The target is a TfoX N-terminal domain-containing protein from Elstera, or possibly one domain of it: MAKPLPAPVSAAVLLLQVCLADQGEVRPRGMFGGYGFYLDDKIFGLWLYDGLFLKVDAQTKARFADAGFSPFDYTNDKGTLVTMPYYRIPMDQQAPDTLGPWVRLAVDAAKRSPSKVKKR

The starting binder is a nanobody, numbered sequentially along its chain: QVQLQESGGGLVQAGGSLRLSCAASGSIFNVIASGWYRQAPGKQRELLASIKGDGSINYADSVKDRFTISRDNAKNTVYLQINSLKPEDTAVYYCNSLYNDLDDELYDYWGQGTQVTVSS

Here is the predicted structure of the unmutated complex.
Amino acid sequence: MAKPLPAPVSAAVLLLQVCLADQGEVRPRGMFGGYGFYLDDKIFGLWLYDGLFLKVDAQTKARFADAGFSPFDYTNDKGTLVTMPYYRIPMDQQAPDTLGPWVRLAVDAAKRSPSKVKKR
Amino acid sequence: QVQLQESGGGLVQAGGSLRLSCAASGSIFNVIASGWYRQAPGKQRELLASIKGDGSINYADSVKDRFTISRDNAKNTVYLQINSLKPEDTAVYYCNSLYNDLDDELYDYWGQGTQVTVSS
Repeated sequence: MAKPLPAPVSAAVLLLQVCLADQGEVRPRGMFGGYGFYLDDKIFGLWLYDGLFLKVDAQTKARFADAGFSPFDYTNDKGTLVTMPYYRIPMDQQAPDTLGPWVRLAVDAAKRSPSKVKKR
Repeated sequence: QVQLQESGGGLVQAGGSLRLSCAASGSIFNVIASGWYRQAPGKQRELLASIKGDGSINYADSVKDRFTISRDNAKNTVYLQINSLKPEDTAVYYCNSLYNDLDDELYDYWGQGTQVTVSS
């Protein structure tokens, strides 16, 4: 049984699903502090810190950076700044027509990622 | 792999205090965030307190004046000091941590829980 999603997360799932309607089902999975967004068991996006982040790789990262989007950075428990391969999508870029190309890039990056069996 | 072990629960009279501990062991690489949840019988699990890698802290409104989260990085241990306990604080308390590994995969781990029972 699926548990209720917070309203912003439910809205993000619907938006991502519109962007990917013919490519499979977008599945959210809970994690500490947020959600991961999956297509075919590959994570392509995150909802963390009240924001939507999309996965990048070496082929796509420059596109996101050139658009002025910010990477997911955090400071770990040793004081080191760590940059994850995810970029925050500003709210003004989250309409279906505008978001769709970014979502497709994220799914492609997820598909290129080396596979590991997820333990959840 | 990471294992989280809670301790410090027990039976306590209303007005009392406990310090819960969450000790992490195993192959810990980068801690993004850690926190404490509780689940009372018949209720959904609720987030009480979180601490990010950079030390920033958030509390649920229901507990923010009575609970204090802290971290000892040398011991890989997160604490929850729970003061002025009330019968409605009776629940199983869980810790949860979000990590990334060397392949930039996100994992969250849960402890098994520690029972806190508050009597009048």

Every structure and effect described here comes from computer prediction, and nothing is measured in the lab.

The first design carries V31P, and computed binding goes down. The binder's Val31, in CDR1, rests against the target's Asp77, whereas the proline version cannot be placed on the target with confidence. Proline restricts the backbone and removes its amide hydrogen, so it may distort this loop.

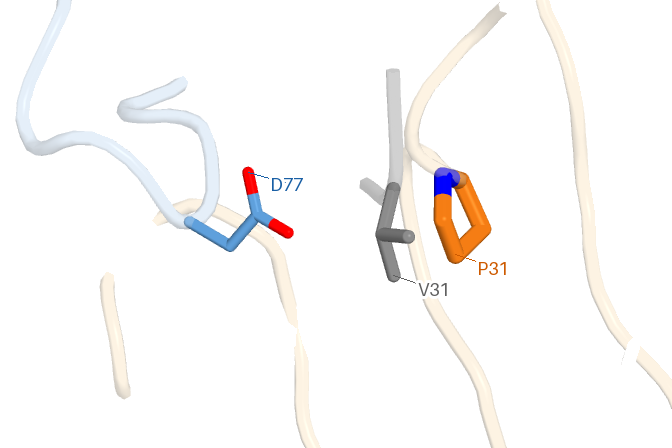
V31P beside the target's Asp77, with the old side chain in gray, the new one in orange and target residues in blue. Dashes in these pictures mark polar contacts in a single prediction; some don't hold up in repeat predictions, and the text doesn't count them.

G53P+L98F+Y107R is a predicted loss, with no reliable binding geometry. In the parent sequence, Gly53 of CDR2 skims target residues Thr75 to Asp77, Leu98 of CDR3 lies against the target's Phe32, and Tyr107 has no lasting partner. A stiffened CDR2 or crowding near Phe32 could be responsible, but the swaps cannot be separated.

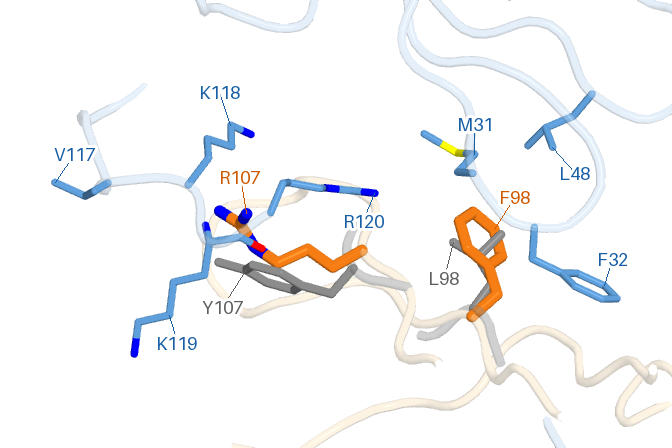
L98F and Y107R laid onto the parent's pose, with target Met31, Phe32, Leu48 and Val117 to Arg120.

With V31R+E105S, computed binding stays about level. The binder's Arg31 keeps the contact with target Asp77 and adds a salt bridge, while Ser105 in CDR3 gives up the glutamate's faint contacts with target Ile43, Lys55 and Ser113. The binder's Asp108 also gains a hydrogen bond to the backbone of target Phe32. The new bonds bring no net benefit, perhaps because they mostly replace bonds to water.

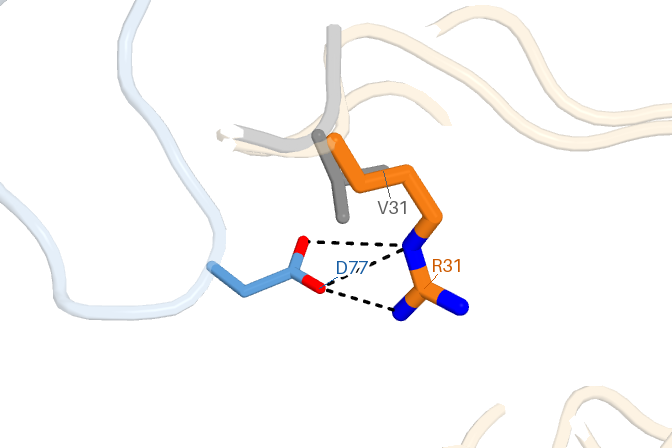
V31R beside the target's Asp77.

A33V+E105T also leaves predicted binding essentially unchanged. Valine at CDR1 position 33 meets the target's Phe32 just as alanine does, reaching nothing new. Thr105 has no persistent target contact, and the bond from binder Asp108 to the Phe32 backbone appears again. The glutamate at binder position 105 looks dispensable.

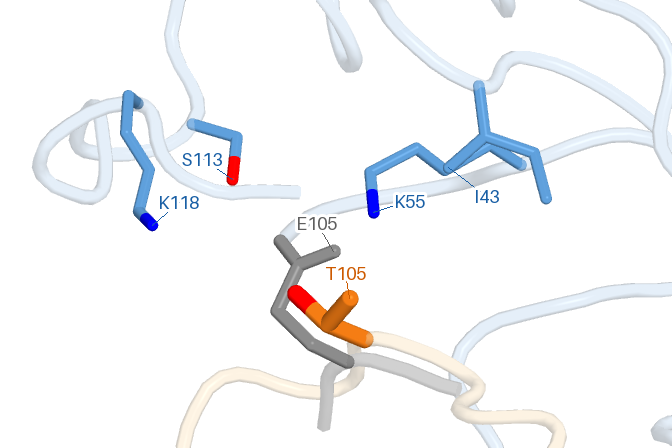
E105T with target Ile43, Lys55, Ser113 and Lys118.

Y107N makes no appreciable difference to computed binding. The binder's Tyr107 has no consistent hold on the target, and asparagine only grazes target Lys119. This single swap suggests that the aromatic ring contributes little, so the starting nanobody remains the parent sequence.

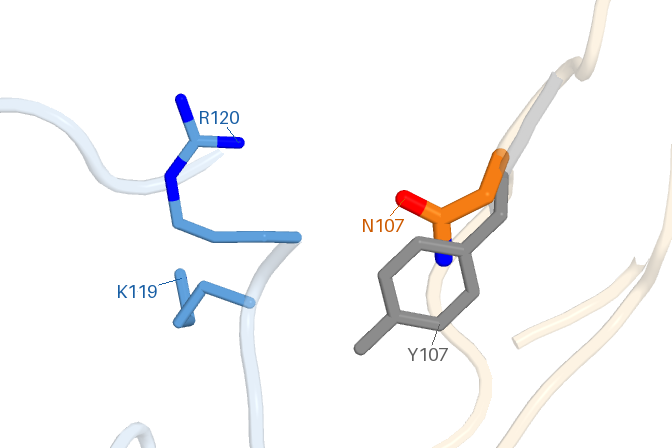
Y107N near the target's Lys119 and Arg120.

V31P+N100D+E105D is expected to be a weaker binder, and its placement is uncertain. In the parent sequence, Asn100 of CDR3 hydrogen-bonds to the target's Tyr74 and leans on its Met84. Aspartate would put a charge beside that methionine, but V31P is already unfavorable alone, so neither N100D nor the shortening of the peripheral Glu105 can be judged.

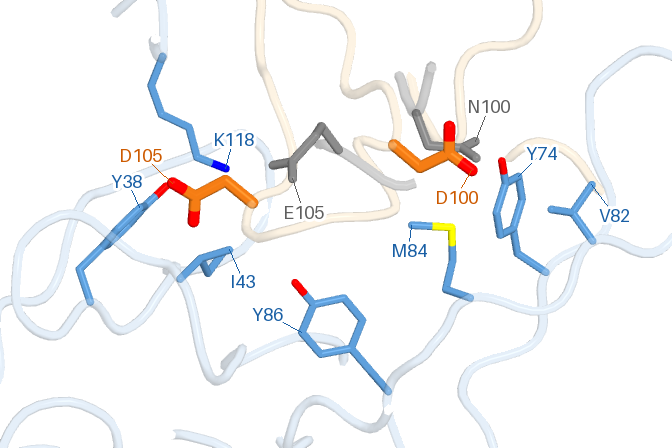
N100D and E105D laid onto the parent's pose, with target residues including Ile43, Tyr74, Met84 and Tyr86.

For I32L+G53R+L106V, computed binding goes down and no dependable complex emerges. The binder's Ile32 in CDR1 normally sits against target Tyr74, and its Leu106 in CDR3 against target Leu46 and Met84. Both replacements stay hydrophobic but change shape or reach, while arginine adds bulk where Gly53 approaches the target's Thr75 to Asp77. Any of these could spoil the fit.

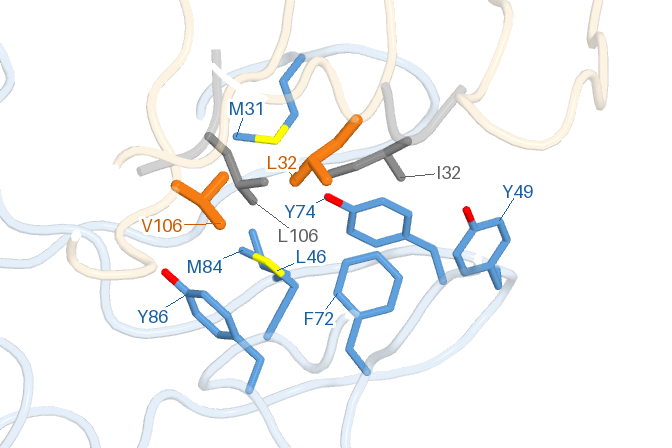
I32L and L106V with target residues including Leu46, Tyr74 and Met84.

A33M+Y107G is a predicted gain and becomes the parent sequence. The binder's Met33 keeps alanine's contact with target Phe32 and extends to target Tyr49, which valine does not reach. A long, flexible, sulfur-bearing side chain suits aromatic rings, making this a plausible source of the gain, although Gly107 could help through loop flexibility while staying clear of the target. The bond from binder Asp108 to the Phe32 backbone forms too, but it also occurs in designs with no gain.

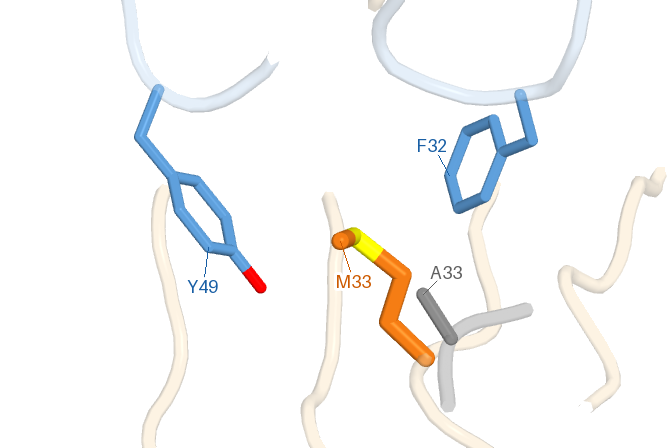
A33M with the target's Phe32 and Tyr49.

N30R+G35K+S97G brings a large predicted loss, leaving the binding geometry unresolved. In the parent sequence, Asn30 of CDR1 hydrogen-bonds to target Asn76, while Gly35 in CDR1 and Ser97 in CDR3 lie at the edge of target Phe32. A long, charged lysine may be hard to accommodate beside that ring, though the other swaps could also contribute.

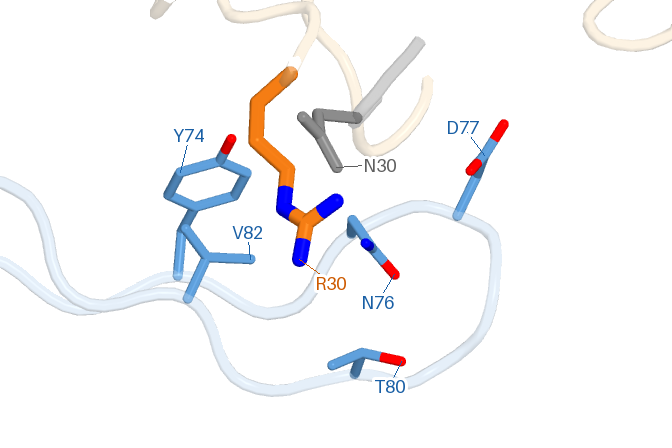
N30R with target residues including Tyr74, Asn76 and Asp77.

K52N+G53N is a much poorer predicted binder, with no trustworthy pose. Both swaps fall in CDR2, where Lys52 lies along the target's Tyr49 and Gly53 lightly meets its Thr75 to Asp77. Asparagine lacks the long hydrocarbon stretch that lysine can lay against a ring, which may matter, but neither swap is tested alone.

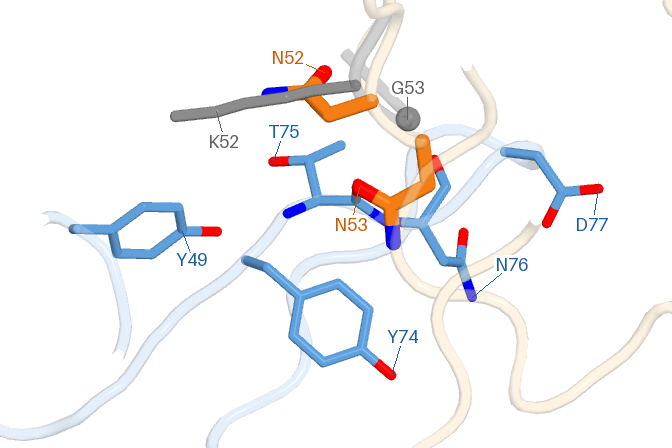
K52N and G53N laid onto the parent's pose, with target Tyr49 and Tyr74 to Asp77.

Computed binding falls sharply with I32R+G53N+E105A, and the nanobody again has no settled position. Arginine puts a charge where the binder's Ile32 makes a hydrophobic contact with target Tyr74, a likely cost. The binder's Glu105 only brushes target Ile43 and Lys55 and appears replaceable in earlier designs, while the effect of asparagine at binder position 53 remains entangled with the other swaps.

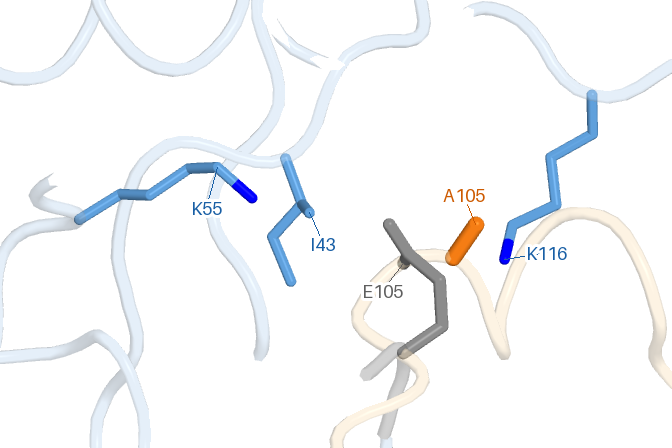
E105A with the target's Ile43, Lys55 and Lys116.

S34P+L98M+L106K is expected to be a far weaker binder, and its contacts cannot be assigned reliably. In the parent sequence, Leu98 covers target Met31 and Phe32, and Leu106 nestles among target Met31, Leu46 and Met84. Lysine would bring a charge into that oily patch. Proline may also disturb CDR1 at Ser34, on the fringe of the target's Phe32.

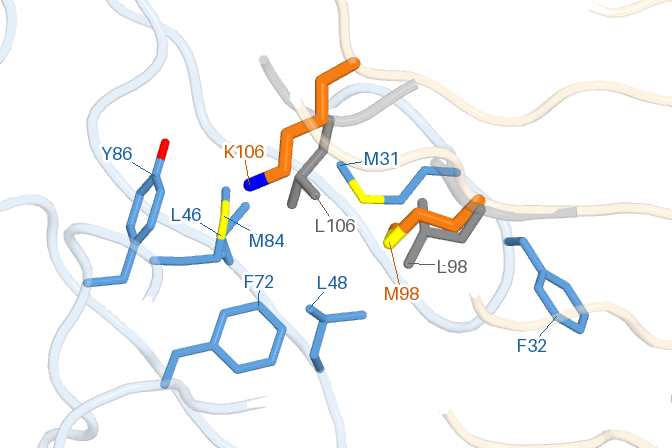
L98M and L106K laid onto the parent's pose, with target residues including Met31, Phe32, Leu46 and Met84.

G53N+L102G+D104G gives a large predicted gain and becomes the parent sequence. The binder's Asn53 hydrogen-bonds to the backbone of target Thr75 and rests on target Asn76, where glycine makes only glancing contact. In CDR3, Gly104 hydrogen-bonds through its backbone to target Tyr86, whereas the aspartate merely skims target Met84. Binder position 102 has no stable partner before or after, but the backbone of neighboring Asp103 gains a bond to target Lys55.

These contacts come as the binder's Asn30, Val31 and Asp54 lose their bond or side-chain contact with target Asn76, Asp77 and Thr75, respectively. The glycines may let CDR3 settle closer, though no swap can be credited alone. G53N also appears in two heavy predicted losses, so either its companions cause those losses or its value depends on context.

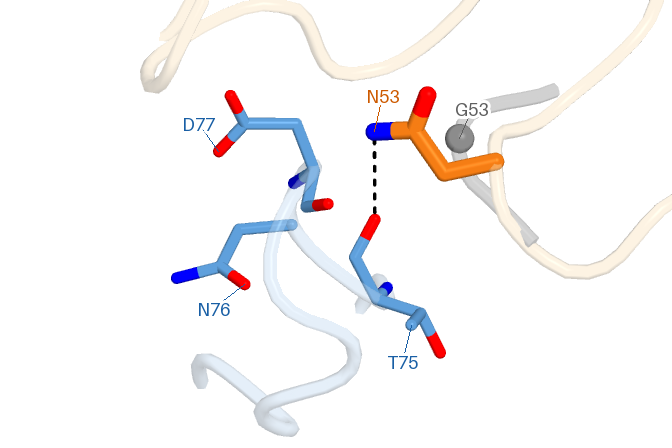
G53N with the target's Thr75, Asn76 and Asp77.

With F29T+L98I+G104H, computed binding drops steeply and the pose becomes uncertain. In the parent sequence, Phe29 of CDR1 just reaches target Asn76 and Asp77, Leu98 fits against target Met31, Phe32 and Leu48, and Gly104 bonds to target Tyr86. Isoleucine branches closer to the backbone and may fit the leucine site poorly, or histidine may hinder CDR3's approach.

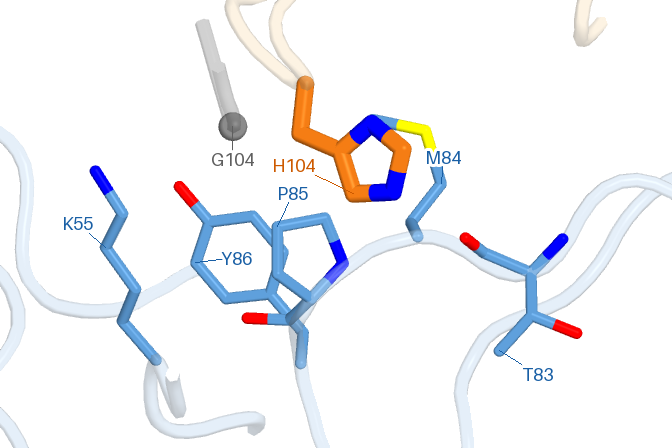
G104H laid onto the parent's pose, with target Lys55 and Thr83 to Tyr86.

N100V+D108T is a large predicted loss, without a credible bound arrangement. In the parent sequence, Asn100 hydrogen-bonds to target Tyr74 and lies against both it and Met84, while Asp108 contacts target Met31 and bonds to the Phe32 backbone. Valine's side chain cannot hydrogen-bond, and threonine is shorter and uncharged, so both polar anchors of CDR3 are probably compromised.

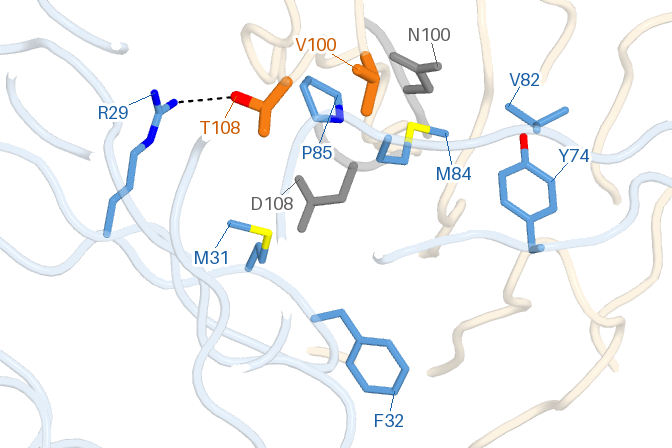
N100V and D108T with target residues including Met31, Phe32, Tyr74 and Met84.

I28L+S34V+G104E is a poorer predicted binder. In CDR1, Leu28 and Val34 keep their predecessors' light contacts with target Asp77 and Phe32, respectively. The binder's Glu104 retains the backbone bond to target Tyr86, so that bond does not require glycine, and adds contact with target Pro85. The binder's Phe29 also engages target Asn76 and Asp77 more closely, and its Glu105 settles on target Ile43, but its Asp103 loses the bond to target Lys55. With more gained than lost, the contacts do not readily explain the decline.

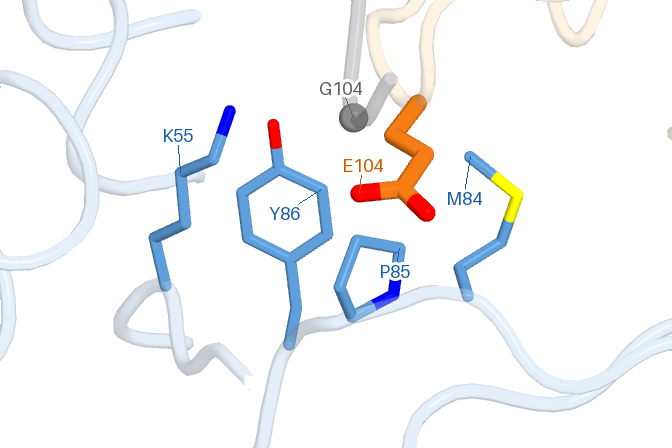
G104E with the target's Lys55, Met84, Pro85 and Tyr86.

V31F is a predicted gain and is carried forward. The binder's Val31 now only grazes target Tyr74, and phenylalanine lightly touches both Tyr74 and Asp77. The bond from binder Asp103 to target Lys55 disappears here too, so it is evidently not essential. The gain belongs to this single swap, but such faint contacts do not explain it.

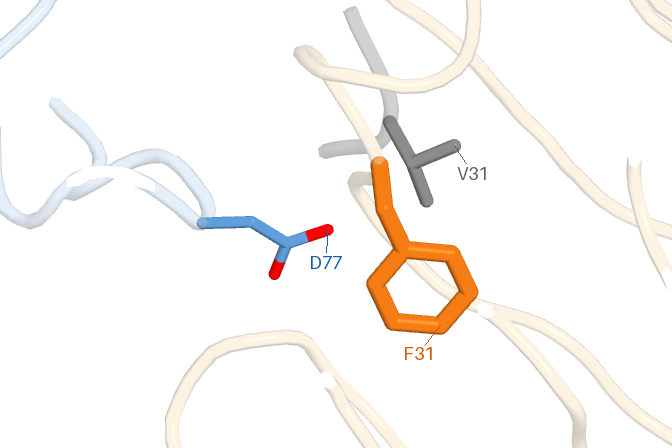
V31F beside the target's Asp77.

The best design overall is V31F+A33M+G53N+L102G+D104G+Y107G, which has a confidently modelled interface and is expected to be a far stronger binder than the starting nanobody: QVQLQESGGGLVQAGGSLRLSCAASGSIFNFIMSGWYRQAPGKQRELLASIKNDGSINYADSVKDRFTISRDNAKNTVYLQINSLKPEDTAVYYCNSLYNDGDGELGDYWGQGTQVTVSS

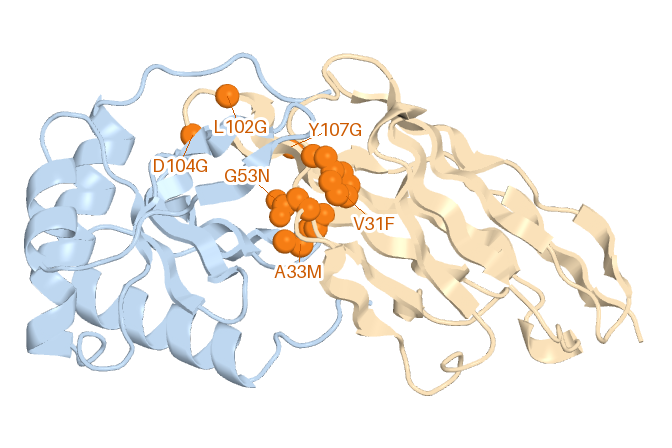
The whole final complex, with the target in pale blue, the binder in pale orange and side chains that differ from the start as orange spheres.

The predictions favor a binder that surrounds the target's Phe32 and covers the neighboring hydrophobic surface. In the final model, the binder's Met33, Tyr37, Leu47, Ser50 and Asn96 enclose that ring, so the framework participates alongside the loops. The long side chains of binder Met33 and Lys52 reach target Tyr49. Leucines at binder positions 98 and 106 cover target Met31, Leu46, Leu48 and Met84, and every design that replaces either is a predicted loss, though always alongside other swaps.

The target's Tyr74 is the other hub. It favors hydrophobic contact from binder Ile32 and small amides around it, with Asn30 and Asn100 hydrogen-bonding and Asn53 now lying against it. Further anchors are the binder's Asp108 on the target's Phe32 backbone, the binder's Gly104 backbone on target Tyr86, and salt bridges from binder Asp103 to target Lys116 and binder Arg71 to target Asp77. The models favor phenylalanine at binder position 31 and, as part of combined swaps, glycine at 102, 104 and 107, while 105 tolerates small polar residues.

The predictions argue against proline at binder position 31 and, less directly, against new charges at 32, 35 or 106, shortening Lys52, or removing the polar groups at 100 and 108. Extra contacts or salt bridges at the rim do not ensure a predicted gain, and the best computed binding comes from preserving the fit around the target's Phe32 and Tyr74 while adjusting the loops nearby.